Biochemist: Which surface of the target does this nanobody cover? The target is the DNA/RNA-binding protein Alba from Candidatus Bathyarchaeota archaeon.

Target: MEALGEVFIGKKPAMNYVSAALLQLAEKSKICVKARGRMIAKAVTVAEMIKRFNKNIDVESIKIGSEERTAENAGRTRYVSIIEILLSKKEA

Starting nanobody: QVQLQESGGGLVQAGGSLRLSCVASGRTFSSDVVVWFRQAPGKERKFVAAIRDSTIGYAESVKGRFTISRDNAKNTVHLQMNSLKPEDTAVYYCHSNSLYSDDEYWGKGTQVTVSS

Folding the sequences together gives this model.
């Protein structure tokens, strides 16, 4: 079974996520770059950097959505945007 | 202060071999993701090979010709480059980062020139 890798984008330098992804893609056929809220722009940047560093990698799909956040004491429903960028190796 | 230093580059004829080294000083990088990149003149920096622990990966263009390895006792990562081609001509850079901190480092690069 092919293992799907994941990279969740946070506050570290972009190269931390890029390097982890490049390594995972050496063993795995696909990797999903995920981010929430303000990190979505960075996720796109990381995905594009991966493609620039390795031309055999391409974007297979991009999913966007929202996650509902319920604060325990707030009384208001809040939404956080999400992105999932699926990267895979090109066919030979 | 932390430094990465590449060495082992040079001029070699097509079909030849070179062994690059990336030595870290100022910290142990045995748990880091270490990645070799290369940059040909006028081109973007490209992935070549990566290692963390026993996990190793290669760009398709170098599989079967290049071998990455790590010697933790010497705080060194090597890239053995065999069957070199003119298209392998580039400045080779090593990069390391910790999966557990914000630390990342680049070396200054070593020139590899493969003549036909």
């Amino acid at each position: 079974m092919e293992a799907l890798g994941e990279v969740f984008i946070g506050k570290k330098p972009a190269m931390n996520y890029v390097s982890a992804a490049l390594l995972q893609l050496a063993e795995k056929s696909k990797i999903c770059v995920k981010a929430r809220g303000r990190m979505i722009a960075k996720a796109v940047t990381v995905a594009e950097m991966i493609k620039r560093f390795n031309k055999n990698i391409d974007v297979e799909s991009i999913k966007i959505g929202s996650e509902e956040r319920t604060a325990e004491n707030a009384g208001r429903t809040r939404y956080v945007s999400i992105i999932e960028i699926l990267l895979s190796k090109k066919e030979a | 202060q932390v430094q990465l230093q590449e060495s082992g580059g040079g001029l070699v004829q097509a079909g030849g071999s070179l062994r690059l080294s990336c030595v870290a000083s100022g910290r142990t990088f045995s748990s880091d993701v270490v990645v070799w990149f290369r940059q040909a003149p006028g081109k973007e920096r490209k992935f070549v090979a990566a290692i963390r622990d026993s996990t190793i990966g290669y760009a398709e263009s170098v599989k079967g010709r290049f071998t990455i390895s790590r010697d933790n006792a010497k705080n060194t990562v090597h890239l053995q480059m065999n069957s070199l081609k003119p298209e392998d001509t580039a400045v080779y850079y090593c990069h390391s980062n910790s999966l557990y901190s914000d630390d990342e480092y680049w070396g200054k690069g070593t020139q590899v020139t493969v003549s036909s």

Structural biologist: It covers a mostly helical face, where Alba's M15, L22, L23 and F53 form a hydrophobic patch beside polar N16 and S19 and a loop carrying K12 and P13. All structures and outcomes here are computed, not measured. Numbering runs sequentially along each chain and follows no antibody scheme.

Biochemist: What is the verdict on the first trial, V35D/G57Y, in CDR1 and CDR2?

Structural biologist: Strongly detrimental, as predicted. The original residues graze Alba, V35 at S19 and G57 at L23 and A26, and the variant cannot be placed reliably. A buried charge or a crowded ring could be responsible.

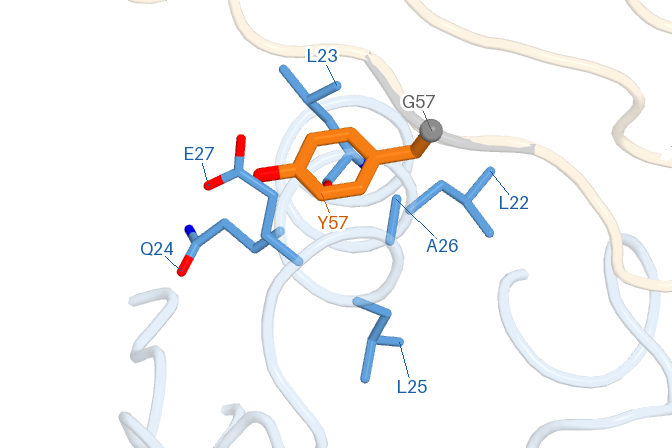
G57Y overlaid on the earlier pose near target residues L22 to E27, with the old residue gray, the new orange and the target's blue. Throughout, dashed lines are the polar contacts of just the one model drawn; some don't hold up in repeat predictions, and the text doesn't count them.

Biochemist: Would V35Y/S101D be a step backward?

Structural biologist: Yes, predicted binding worsens greatly, leaving no trustworthy complex. In CDR3, S101 only brushes Alba's K12 and N16. Tyrosine may be too large for position 35, but neither substitution is tested alone.

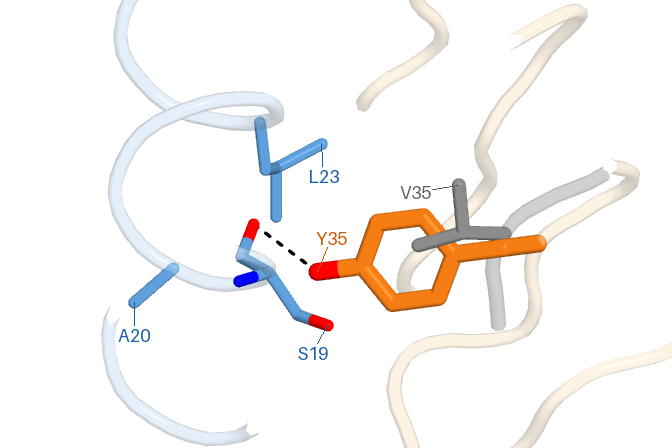
V35Y with target S19, A20 and L23.

Biochemist: Is L99E/E104Q, in CDR3, better, worse or the same?

Structural biologist: Better in the prediction, so it becomes the current lead. Position 99 keeps its backbone hydrogen bond to Alba's K12, and Q104 rests more fully against P13, although binder F47 loses target N54. Placing an acid near lysine and removing one near nonpolar residues could both help.

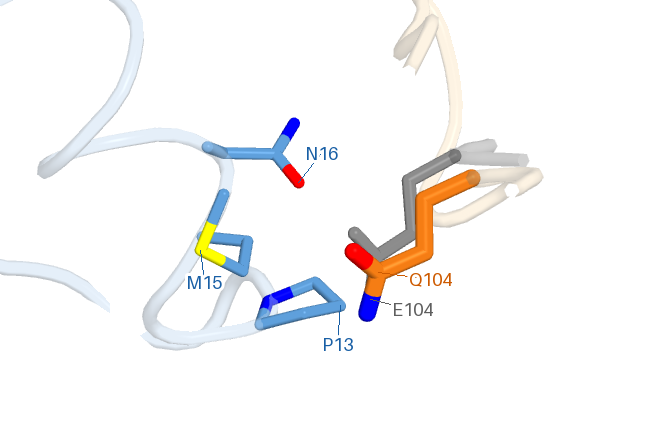
E104Q with target P13, M15 and N16.

Biochemist: Verdict on T55V, in CDR2?

Structural biologist: Predicted neutral, so it is not kept. Similarly sized valine touches Alba's L23 and E27 just as threonine does, suggesting the hydroxyl adds little.

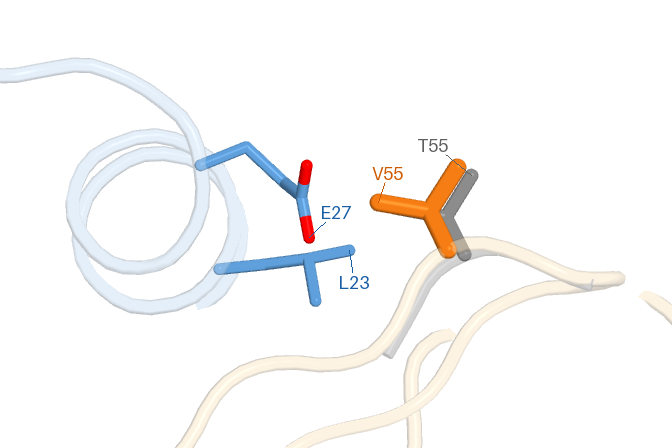
T55V with target L23 and E27.

Biochemist: Would N97I, in CDR3, set the binder back?

Structural biologist: Yes, modelled binding falls sharply. Isoleucine lies against Alba's M15 and N16 but cannot make asparagine's hydrogen bond to S19. Binder V33 and K46 also lose contact with target S19 and F53, respectively. Added hydrophobic contact apparently cannot compensate.

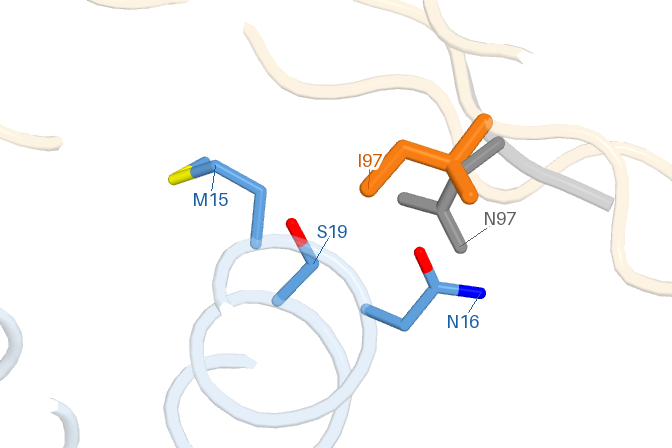
N97I with target M15, N16 and S19.

Biochemist: How does Y58M, in CDR2, compare with the current lead?

Structural biologist: About the same, computationally. Either side chain only skims Alba's A26. A salt bridge appears between binder E60 and target K89 without evident benefit, and Y58 stays.

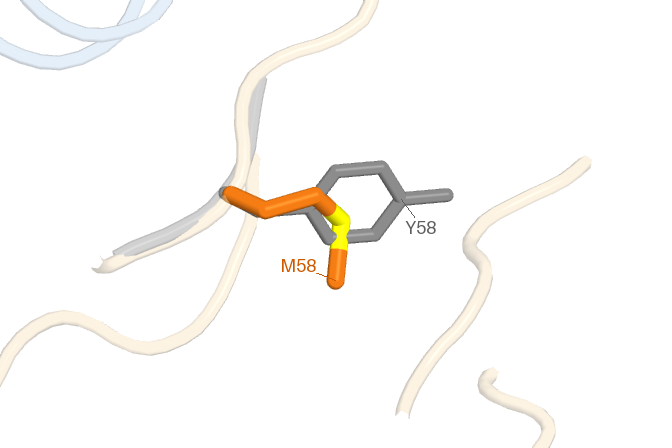
Y58M, with no target residue close enough to draw.

Biochemist: Your verdict on I51G/G57R, both in CDR2?

Structural biologist: Predicted to be very detrimental. Both original residues lightly touch Alba's L23, and the variant has no dependable binding mode. Losing isoleucine may loosen the loop's support, or arginine may not fit.

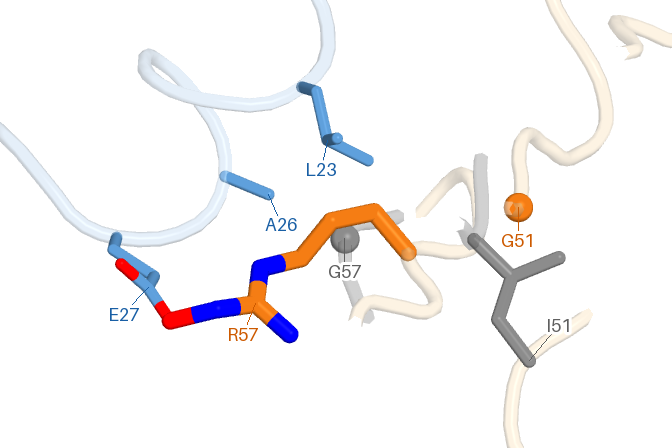
I51G/G57R with target L23, A26 and E27.

Biochemist: Would I51L/G57L be a step backward?

Structural biologist: Yes, a large one in the prediction, again without a credible complex. Every trial replacing G57 fares this way, so there may be little room beside Alba's L23 and A26, though each includes a second substitution.

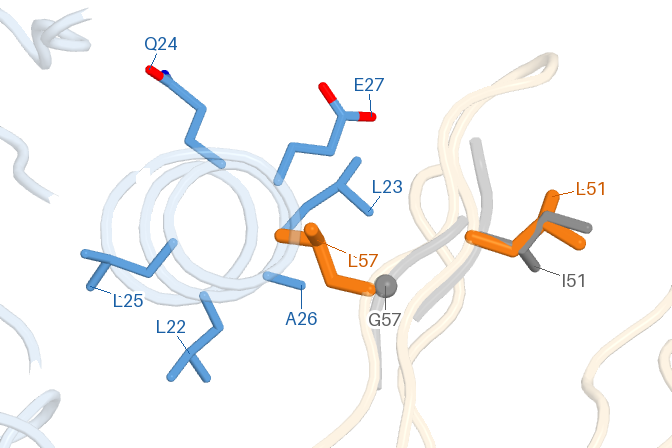
I51L/G57L overlaid on the earlier pose near target residues L22 to E27.

Biochemist: Is A50P/S101A better, worse or the same?

Structural biologist: Worse, as modelled. Position 50 in CDR2 still meets Alba's L23, and 101 stays peripheral. Binder D102 loses target P13, while binder F47 and R52 gain contacts. Proline might strain the backbone, but the contacts give no clear explanation.

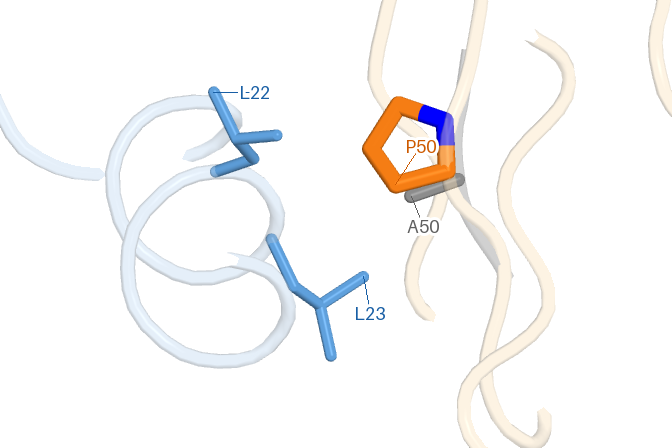
A50P with target L22 and L23.

Biochemist: And the verdict on N97V?

Structural biologist: Detrimental to predicted binding. Valine keeps contact with Alba's N16 but, like isoleucine, forfeits the hydrogen bond to S19. Together, these trials suggest this position needs a polar side chain.

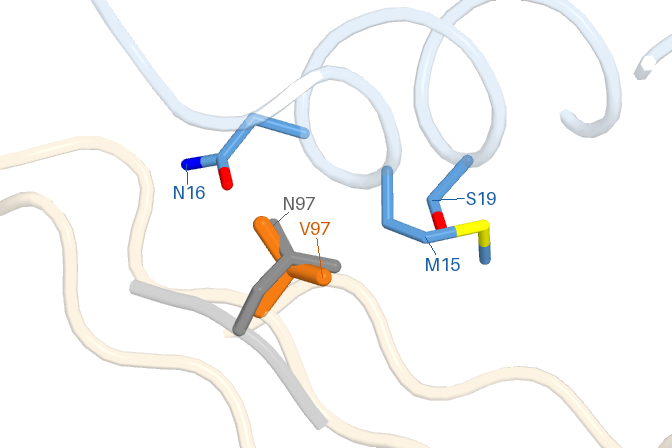
N97V with target M15, N16 and S19.

Biochemist: Would V35S/R52P cost the binder ground?

Structural biologist: Yes, expected binding is far poorer, and the placement is uncertain. In the current lead, V35 sits against Alba's S19, while the binder's R52 in CDR2 grazes target L23. Lost packing or a proline-distorted loop could explain it.

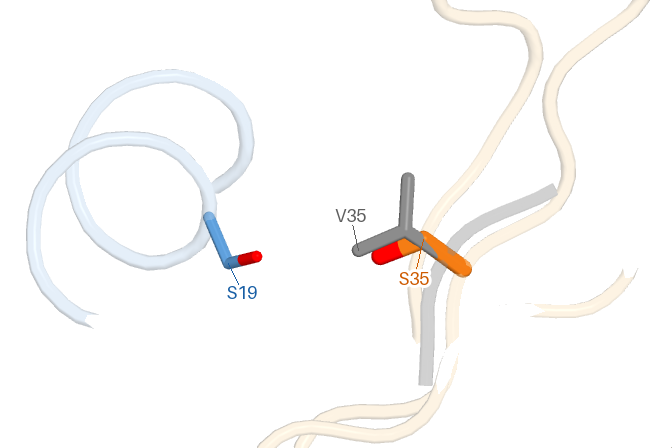
V35S overlaid on the earlier pose beside target S19.

Biochemist: Where does Y100S, in CDR3, stand against the current lead?

Structural biologist: About level in the prediction, and it is not carried forward. Both residues scarcely reach Alba's K12, so the ring seems dispensable.

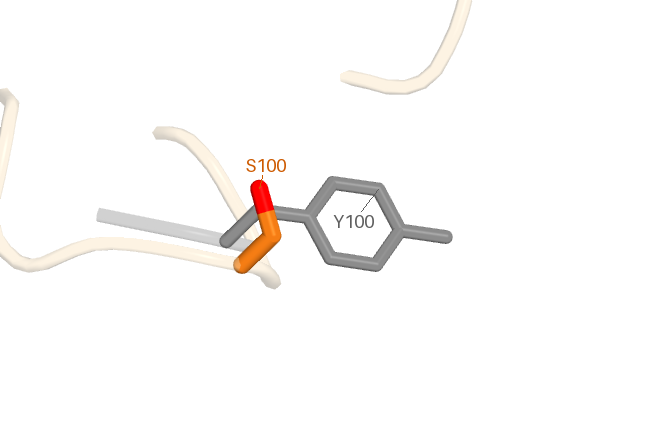
Y100S, with no target residue near enough to show.

Biochemist: Verdict on V33Y, in CDR1?

Structural biologist: Predicted beneficial, and it joins L99E/E104Q in the current lead. Where valine contacts Alba's S19, tyrosine spans S19, A20 and L23. Binder N97 also gains a hydrogen bond to target N16, E99 forms a salt bridge with target K12, and binder K46 no longer sits near the like-charged target K55. The larger ring probably seats the nanobody better along the helix.

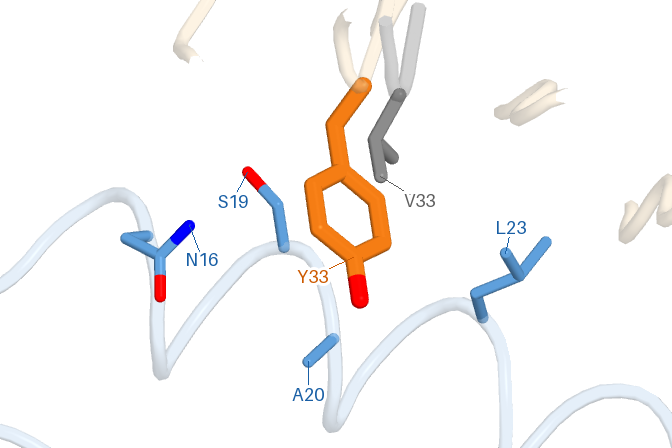
V33Y with target N16, S19, A20 and L23.

Biochemist: Would Y33H be a step backward?

Structural biologist: Yes, computed binding drops steeply. Histidine keeps Alba's S19 and A20 but loses L23. The bond from N97 to target N16 disappears, and the two lysines are close again. This smaller, more polar ring seems ill suited to covering the leucine.

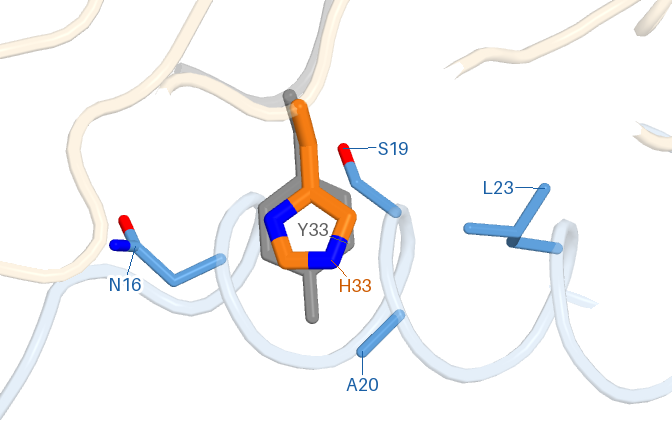
Y33H with target N16, S19, A20 and L23.

Biochemist: Is the binder better, worse or the same with Y33F/R52W?

Structural biologist: Far worse by prediction, with no reliable arrangement on Alba. Phenylalanine removes the hydroxyl, while tryptophan adds bulk near target L23. Their effects cannot be separated, so this does not prove the hydroxyl essential.

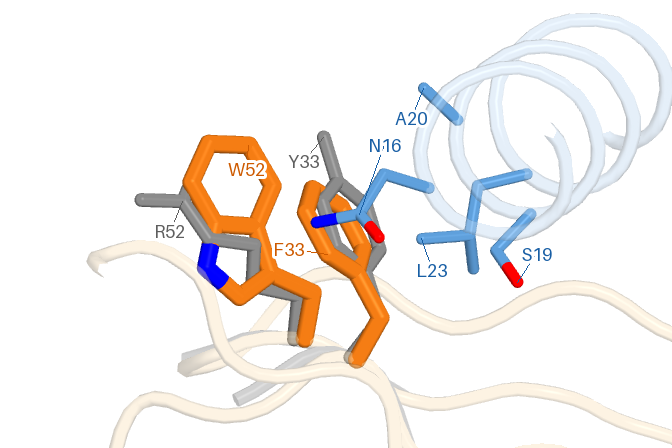
Y33F/R52W with target N16, S19, A20 and L23.

Biochemist: What is the verdict on T55W?

Structural biologist: Detrimental in the model. Tryptophan meets Alba's L23, as threonine does, and gains no new partner. Its bulk may be awkward, but the contacts do not explain the decline.

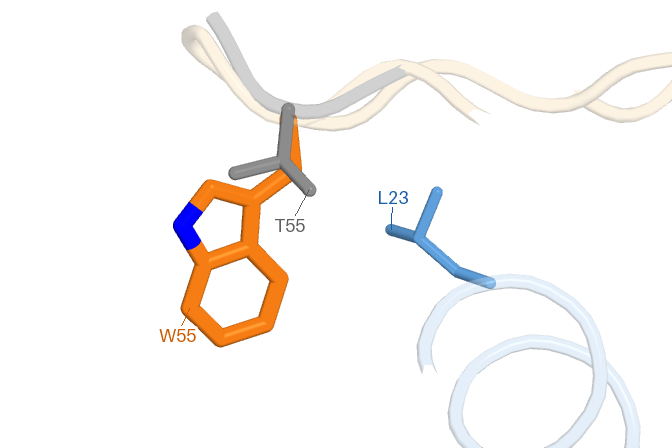
T55W with target L23.

Biochemist: Which design is best overall?

Structural biologist: V33Y/L99E/E104Q, which has a confidently modelled interface and is predicted to bind far better than the start.

Final nanobody: QVQLQESGGGLVQAGGSLRLSCVASGRTFSSDYVVWFRQAPGKERKFVAAIRDSTIGYAESVKGRFTISRDNAKNTVHLQMNSLKPEDTAVYYCHSNSEYSDDQYWGKGTQVTVSS

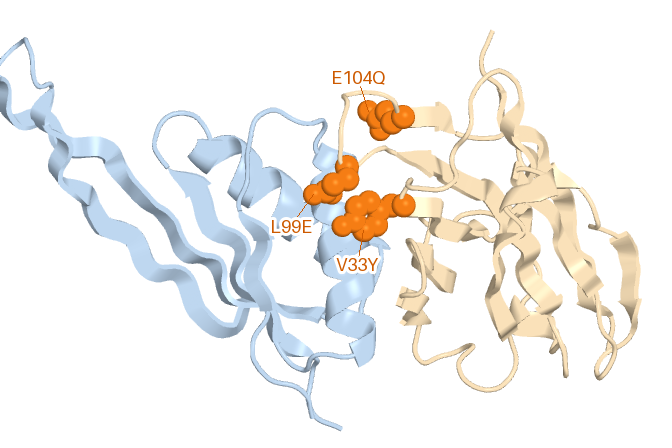
The final complex, with Alba pale blue, the nanobody pale orange and the V33Y/L99E/E104Q side chains as orange spheres.

Biochemist: So what does this target want from a binder?

Structural biologist: The predictions favor tyrosine at binder position 33, reaching along Alba's helix to L23, and asparagine at 97, hydrogen bonding to target N16 and S19. They also favor E99 and Q104, tested only together, beside the target's K12 and P13.

The framework supplies much of the remaining interface, though no trial tests it. Its ring-bearing F37, F47 and H95 cover Alba's M15, L22 and F53, while its E44 and K46 engage target R52 through a salt bridge and a hydrogen bond to the backbone.

The predictions tolerate T55V, Y58M and Y100S without gain, and disfavor branched hydrophobic residues at 97, histidine at 33 and tryptophan at 55. On the weaker evidence of paired substitutions, they also favor leaving the binder's V35, A50, I51, R52 and G57 alone.